# Fitting a nanobody to L-rhamnose mutarotase

How can one protein grip a surface where greasy side chains lie among acids and bases? Covering the greasy ones releases water, which is favorable, but covering a charge is costly unless a partner replaces the water it loses. This site on bacterial L-rhamnose mutarotase poses that problem to our binder, a nanobody with three variable loops, CDR1 to CDR3.

Target sequence: MKRIAEIIRVKKDRLSEYVKLHNNIPDEVLVEIKKANISNYSIFLDKETLFAYFEYTGDDFERDMSRMAKSEIIKIWWRKTDLCQEPFLDRDQGDWWKKLEQVFLWSK

Starting nanobody: EVKLVESGGGLVQPGGSLRLSCAASGSISDLNAVGWYRQTPGKQRDLVADITRDGRTAYGDSVKGRFTISRDNTKNTVYLQMNSLKPEDTAVYYCYGPYQLGLSYWGQGTQVTVSS

Co-folded model of the target and the binder:
Amino acid sequence: MKRIAEIIRVKKDRLSEYVKLHNNIPDEVLVEIKKANISNYSIFLDKETLFAYFEYTGDDFERDMSRMAKSEIIKIWWRKTDLCQEPFLDRDQGDWWKKLEQVFLWSK
Amino acid sequence: EVKLVESGGGLVQPGGSLRLSCAASGSISDLNAVGWYRQTPGKQRDLVADITRDGRTAYGDSVKGRFTISRDNTKNTVYLQMNSLKPEDTAVYYCYGPYQLGLSYWGQGTQVTVSS
């Protein structure tokens, strides 16, 4: 299992749009997320910072993400959400979201 | 799978100009952005410029005012116009395209050398 936490900024003038999009997320997007072995996906907002957390339970992360990325449903969804986002300048090279370091894990 | 291929590198005198191209095998409108990093030997890659799907641009401090990034969706290509080149601009220039969920695509790089 991989635990992924990432941050990105939301544009000030698109914050309400971003929240509205996720209040009305299409079921087909959720099906694709599930097919990619992603669970417990949540996004939190503080001012203009979005914090995403999700868990990956598959056996080949890059393969599963690459398959998901080919979905036309996902492409359409991400076109809408990325218009609302603004990446951090100090993110890892080539990334859109900035990856966060896990500094503590307690699992039952 | 999106493949990115750079072209337009070469040798140029200080003060000269070059135009780099990055052609995509898939649609560049599927990527969140397309842009350029550069790397000199022994150093980390530095952001040169990128352009988002909706046309917003960002530039590294050292190239602002000299370099211009643009995209042509009909040719599926991103261009980097490099003017007033300096010896410090000598590097391998990599086209890149970030995507969601840690996916990103990188070209093989094209050498730019600024030397008299």

Nothing here is measured: every structure and outcome is a computed prediction. Residues are numbered sequentially along each chain, not by an antibody scheme. Each variant is built on, and compared with, the best design so far, called the current lead.

## Alanine 33 to aspartate, leucine 103 to histidine

The starting nanobody has no reliable placement on the target, so neither Ala33 in CDR1 nor Leu103 in CDR3 has known partners. Is this more polar variant likely to gain or lose affinity?

It is predicted to lose. It finds no reliable placement either, so contacts cannot explain the result. The starting design remains the current lead.

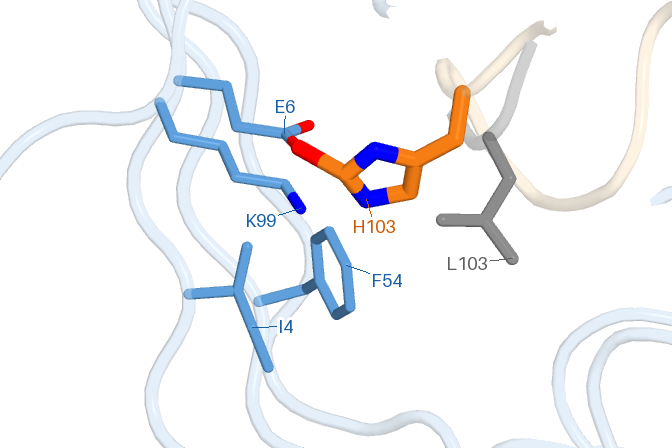
Leucine 103 to histidine, with the old binder laid onto the new pose, shows the old side chain in gray, the new in orange, and target Ile4, Glu6, Phe54 and Lys99 in blue. Here and below, any dashes link polar atoms that lie close in one sampled model; a bond that most other predictions lack is treated as absent in the text.

## Proline 98 to alanine, leucine 101 to phenylalanine

Both positions lie in CDR3, still without defined contacts. Do these edits leave predicted binding intact?

Yes, and they improve it, giving a new lead. Ala98 rests against the target's Gly94, while Phe101 settles among its Ile38, Tyr41, Phe54, Met65, Met68 and Trp78. An aromatic ring plausibly anchors the loop in this hydrophobic pocket, though removing proline's backbone constraint may also help.

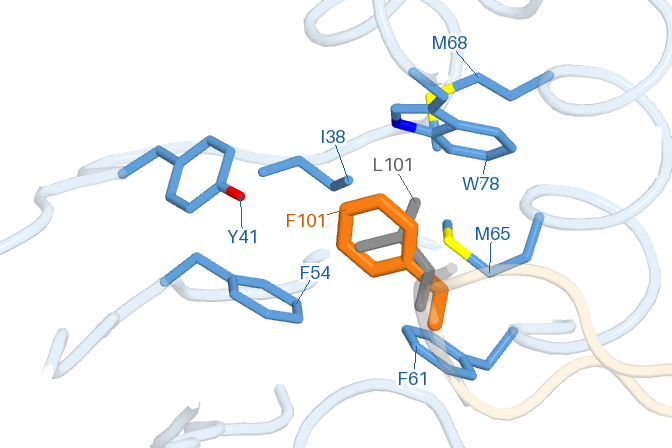
Leucine 101 to phenylalanine is shown with target Ile38, Tyr41, Phe54, Met65, Met68 and Trp78.

## Alanine 33 to glutamine, serine 104 to asparagine

Ala33 lies against the target's Trp96, and Ser104, in CDR3, against its Gly94. Does modelled binding go down with two amides here?

No, it goes up, and both edits are kept. The old contacts survive, while Gln33 hydrogen-bonds to the target's Arg91 and Asn104 to its Asp95. These bonds apparently outweigh losses elsewhere, including a salt bridge from binder Asp50 to Arg91.

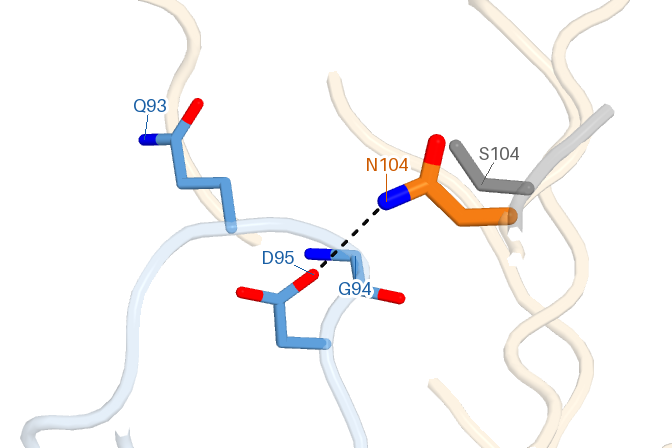
Serine 104 to asparagine is shown with target Gln93, Gly94 and Asp95.

## Leucine 103 to arginine

Leu103 now sits against the target's Met65 and Ser66. Should we expect arginine to gain or lose affinity?

The prediction is a large loss, so leucine stays. Arg103 only grazes the target's Glu62 and Ser66, forms no salt bridge and gives up Met65. New polar bonds elsewhere do not compensate, suggesting that this spot needs nonpolar packing.

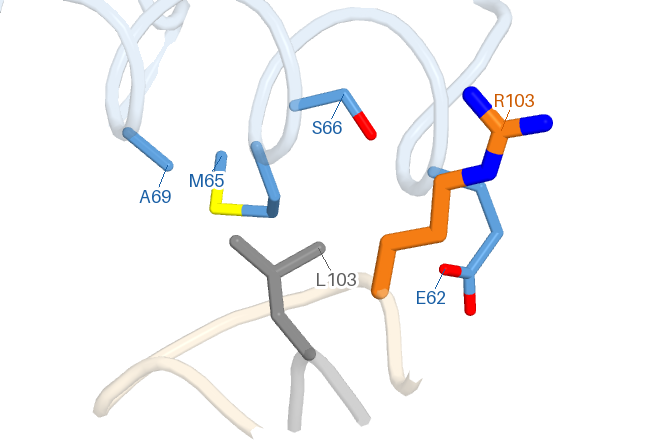
Leucine 103 to arginine is shown with target Glu62, Met65, Ser66 and Ala69.

## Aspartate 30 to alanine

Asp30, in CDR1, forms salt bridges with the target's Lys75 and Arg79. Does alanine leave modelled binding intact?

No, it impairs it severely, and aspartate stays. The nanobody no longer docks convincingly. Since this edit comes alone, we can infer that the acid helps hold the whole arrangement in place.

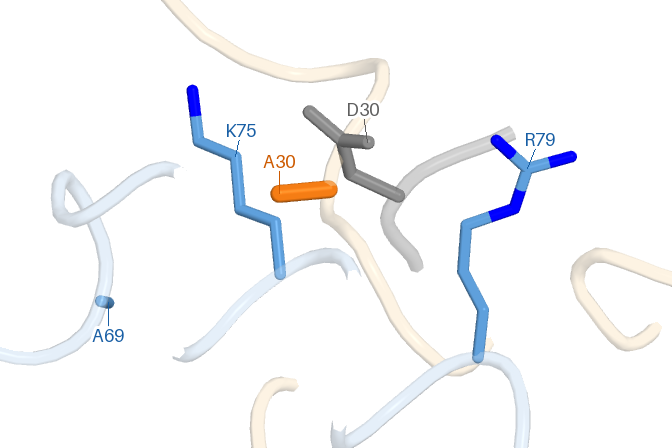
Aspartate 30 to alanine is shown with target Ala69, Lys75 and Arg79.

## Aspartate 54 to proline, phenylalanine 101 to tryptophan

Asp54, in CDR2, pairs with the target's Lys11 and touches its Leu83; Phe101 occupies the pocket. Does predicted binding fall?

Yes, and neither edit is kept. Pro54 touches the target's Asp82 and Leu83 but cannot form a salt bridge. Trp101 reaches the target's Ile33 while losing its Phe54 and Trp78. The missing charge or the larger ring could be responsible.

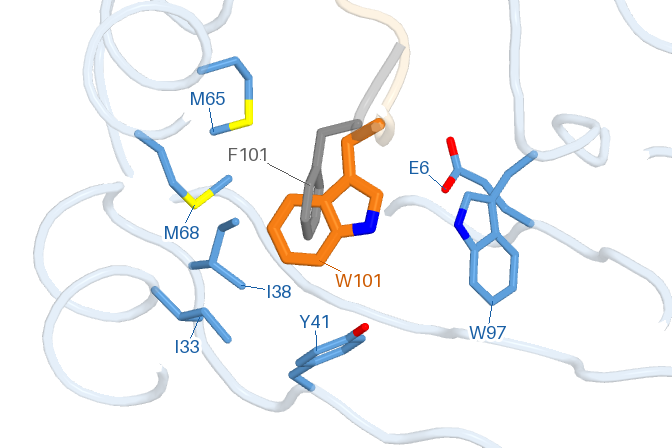
Phenylalanine 101 to tryptophan is shown with target Ile33, Ile38, Tyr41, Met65 and Met68.

## Glutamine 33 to valine, glutamine 100 to isoleucine

Gln33 bonds to the target's Arg91. Gln100, in CDR3, leans on the target's Trp78 and hydrogen-bonds to its Gln85 and Trp97. Is a greasier pair likely to gain or lose affinity?

Probably neither: predicted affinity holds, and the current lead stands. Those hydrogen bonds vanish, but Val33 still touches the target's Trp96, and Ile100 meets its Trp78, Thr81, Asp82 and Trp96. Broader packing and the restored salt bridge from binder Asp50 may balance the loss.

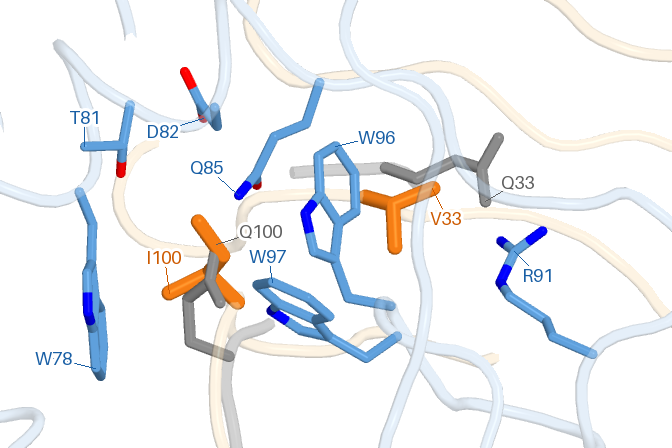
Glutamine 100 to isoleucine and glutamine 33 to valine are shown with target Trp78, Gln85, Arg91, Trp96 and Trp97.

## Tyrosine 99 to alanine

Tyr99, in CDR3, presses against the target's Ala69 and Trp78. Does removing its ring leave predicted binding intact?

Yes, and it improves it, so alanine is carried forward. Ala99 merely brushes the target's Trp78 and Trp96, yet binder Gln100 now reaches Trp96, and binder Arg56 bonds to the target backbone at Asp82 and Gln85. The ring may have kept its neighbors from seating well.

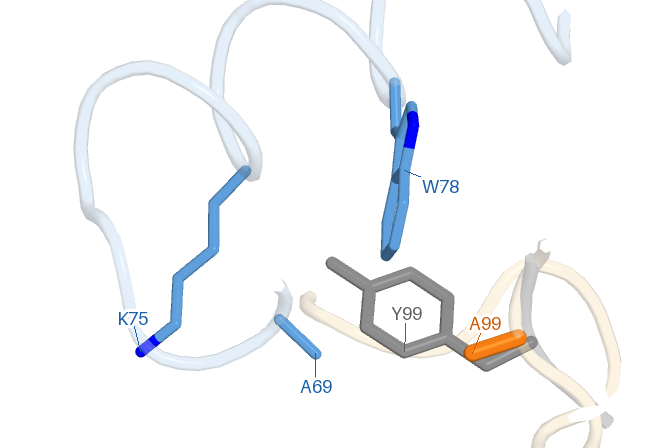
Tyrosine 99 to alanine is shown with target Ala69, Lys75 and Trp78.

## Asparagine 32 to tyrosine, alanine 99 to phenylalanine

Asn32, in CDR1, contacts the target's Asp82 and Trp96, while Ala99 scarcely meets the target. Does modelled binding go down with two added rings?

Yes, sharply, and both are dropped. Tyr32 adds contact with the target's Trp78, and Phe99 takes up the former tyrosine's contacts, but binder Gln100 loses Trp96. Crowding is a plausible cause, although the two edits cannot be separated.

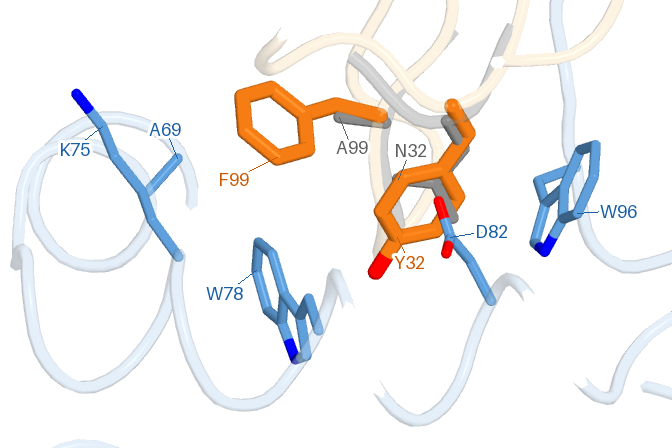
Asparagine 32 to tyrosine and alanine 99 to phenylalanine are shown with target Ala69, Trp78, Asp82 and Trp96.

## Serine 29 to alanine, aspartate 54 to glutamine

Ser29, in CDR1, skims the target's Arg79, and Asp54 in the current lead touches only its Leu83. Is affinity likely to rise or fall?

It is predicted to fall, and the lead is unchanged. Ala29 has no lasting contact, while Gln54 keeps Leu83 and adds a hydrogen bond to the target's Asp82. The contacts explain little, though removing an acid near the target's Lys11 may matter.

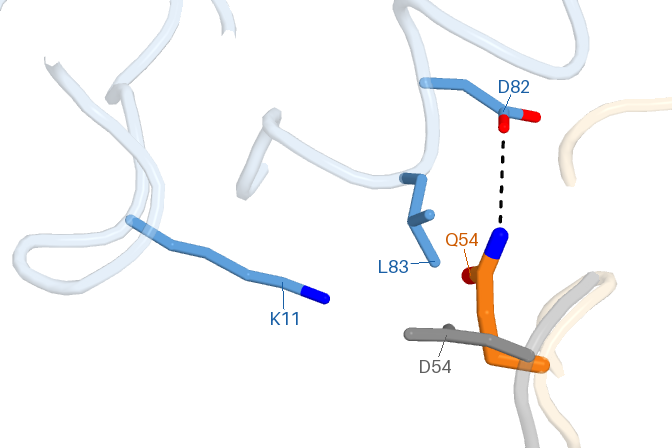
Aspartate 54 to glutamine is shown with target Lys11, Asp82 and Leu83.

## Arginine 53 to lysine, asparagine 104 to aspartate

Arg53, in CDR2, pairs with the target's Asp82 but lies against its positive Arg79. Asn104 bonds to the target's Asp95. Do these similar side chains leave predicted binding intact?

No, they impair it greatly, and neither is kept. Lys53 retains the salt bridge, but Asp104 loses the hydrogen bond and puts a negative charge near Asp95. Binder Asp30 also lets go of the target's Lys75. Repulsion and that lost pairing may both contribute.

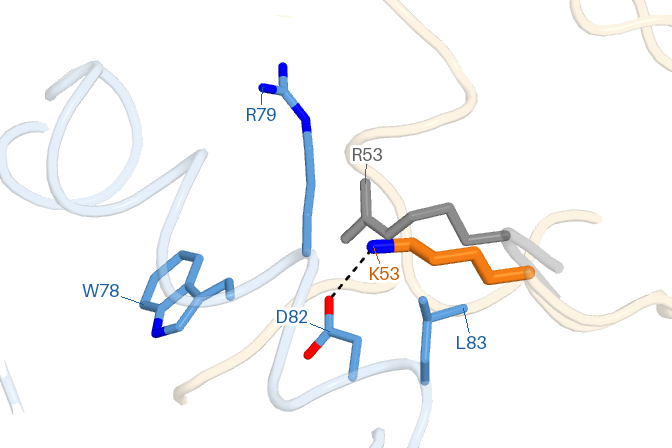
Arginine 53 to lysine is shown with target Arg79, Asp82 and Leu83.

## Asparagine 32 to alanine, alanine 58 to asparagine

Asn32 rests on the target's Asp82 and Trp96; Ala58, in CDR2, has no regular partner. Does modelled binding go down?

No, it goes up, making this the current lead. Ala32 keeps both contacts, and Asn58 just reaches the target's Leu89. Elsewhere, binder Asp54 regains the target's Lys11, although some other contacts lapse. A smaller residue 32 may let the loops settle better, but neither edit is tested alone.

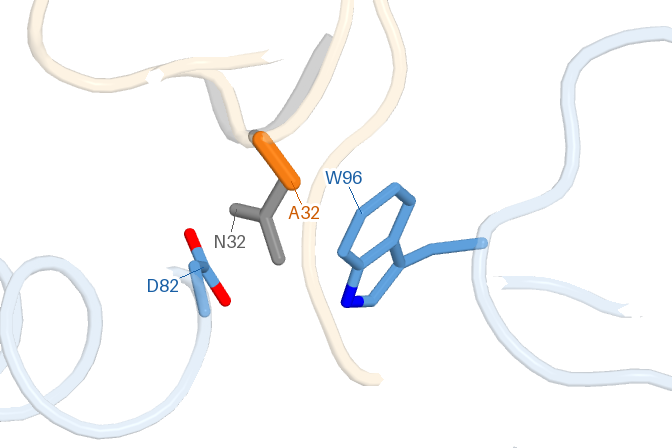
Asparagine 32 to alanine is shown with target Asp82 and Trp96.

## Arginine 53 to leucine, arginine 56 to isoleucine

These CDR2 arginines form salt bridges with the target's Asp82 and Glu86, respectively, while lying near its Arg79 and Lys11. Is the variant likely to gain or lose affinity?

It is predicted to gain, and both edits are kept. Leu53 nestles against the target's Arg79 and Leu83, and Ile56 grazes its Lys11. Relief from like-charge repulsion seems to be worth more than the salt bridges surrendered.

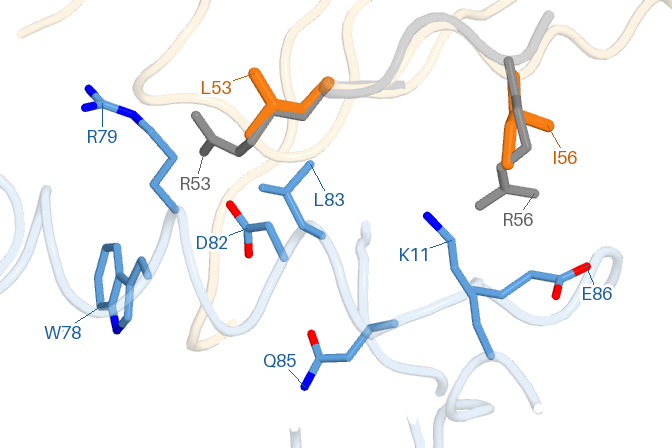
Arginine 53 to leucine and arginine 56 to isoleucine are shown with target Lys11, Arg79, Asp82, Leu83 and Glu86.

## Serine 29 to glutamate, aspartate 30 to glutamate

The backbone of Ser29 now hydrogen-bonds to the target's Arg79, and Asp30 bridges its Lys75 and Arg79. Do two glutamates leave predicted binding intact?

Yes, essentially untouched, so the current lead stands. Glu29 pairs with Arg79 and Glu30 with Lys75. Both target charges still have a partner, which probably explains the tolerance.

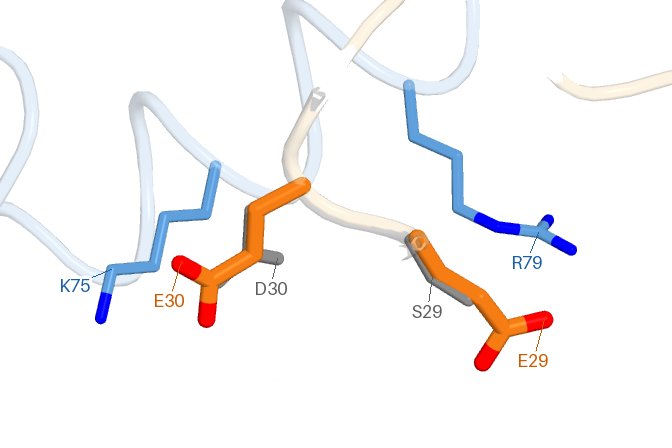
Aspartate 30 to glutamate and serine 29 to glutamate are shown with target Lys75 and Arg79.

## Aspartate 54 to lysine, phenylalanine 101 to tyrosine

Asp54 pairs with the target's Lys11, and Phe101 sits in the hydrophobic pocket. Does modelled binding drop?

Yes, steeply, and the variant is set aside. It has no dependable placement, so we can only speculate: Lys54 would face another positive charge, and Tyr101 would push a hydroxyl into largely nonpolar surroundings.

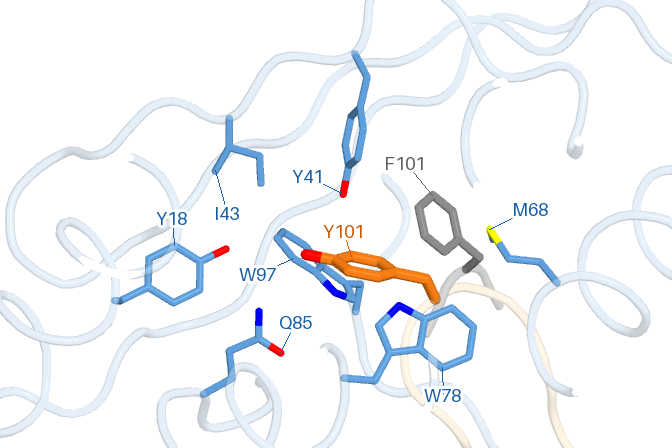
Phenylalanine 101 to tyrosine, with the variant laid onto the earlier design's pose, is shown with target Tyr18, Tyr41, Ile43, Met68 and Trp78.

## Leucine 103 to threonine, asparagine 104 to methionine

Leu103 covers the target's Met65, Ser66 and Trp78, while Asn104 bonds to its Asp95. Is affinity likely to be gained or lost?

A large loss is predicted, and the lead is unchanged. Thr103 makes only glancing contacts, and Met104 keeps the target's Gly94 but loses the Asp95 bond. Weaker packing and the missing amide probably share the blame.

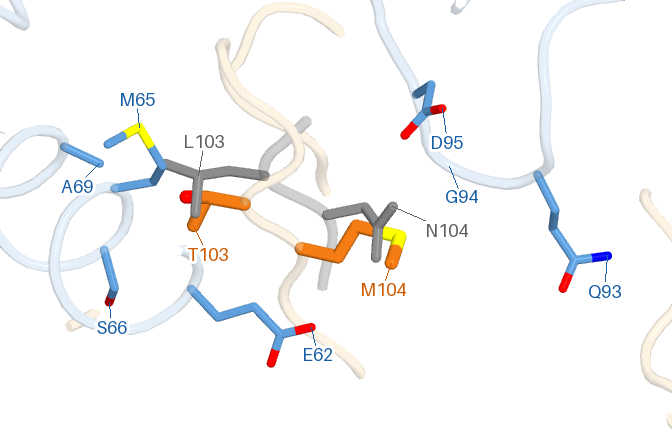
Leucine 103 to threonine and asparagine 104 to methionine are shown with target Met65, Ser66, Gly94 and Asp95.

## Phenylalanine 101 to asparagine, tyrosine 105 to valine

Phe101 fills the pocket, and Tyr105, also in CDR3, lightly touches the target's Ala69. Do these smaller residues leave predicted binding intact?

No, they badly impair it, and neither is kept. Asn101 touches the target's Trp78 and Met65, bonding to the latter's backbone, but abandons the rest of the pocket. Val105 makes no lasting contact. The underfilled pocket is the likelier cause.

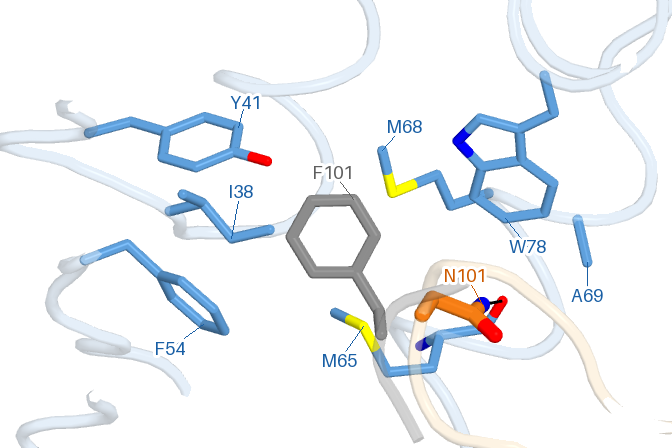
Phenylalanine 101 to asparagine is shown with target Ile38, Tyr41, Phe54, Met65, Met68 and Trp78.

## The resulting design

The best design is the variant that introduces Leu53 and Ile56. It also carries Ala32, Gln33, Asn58, Ala98, Ala99, Phe101 and Asn104. It is predicted to bind far better than the start, with a confidently modelled interface.

Final nanobody: EVKLVESGGGLVQPGGSLRLSCAASGSISDLAQVGWYRQTPGKQRDLVADITLDGITNYGDSVKGRFTISRDNTKNTVYLQMNSLKPEDTAVYYCYGAAQFGLNYWGQGTQVTVSS

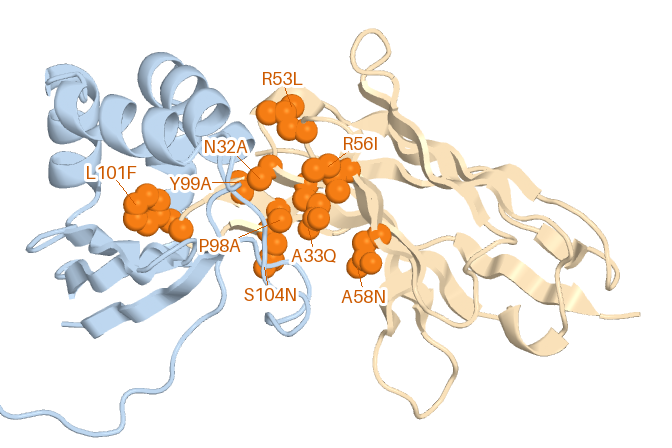
The final complex shows the target in pale blue, the binder in pale orange, and side chains that differ from the start as orange spheres.

## What does this target want from a binder?

The predictions favor a hydrophobic center in CDR3: phenylalanine at 101, in the pocket lined by the target's Ile38, Tyr41, Phe54, Met65, Met68 and Trp78, with leucine at 103 beside it. Every variant that replaces Phe101 or Leu103 fares worse, though only arginine at 103 is tested alone.

Around that center, they favor matched polar groups: a CDR1 acid, as at 30, for the target's Lys75 and Arg79, aspartate at 54 for its Lys11, and asparagine at 104 for its Asp95. The glutamines at 33 and 100 make hydrogen bonds, but can together give way to nonpolar residues.

Finally, they favor small side chains at 99 and probably 32, and uncharged, nonpolar ones at 53 and 56. They argue against rings at 99, polar residues at 101 or 103, and charges placed beside like charges, even when a salt bridge comes with them.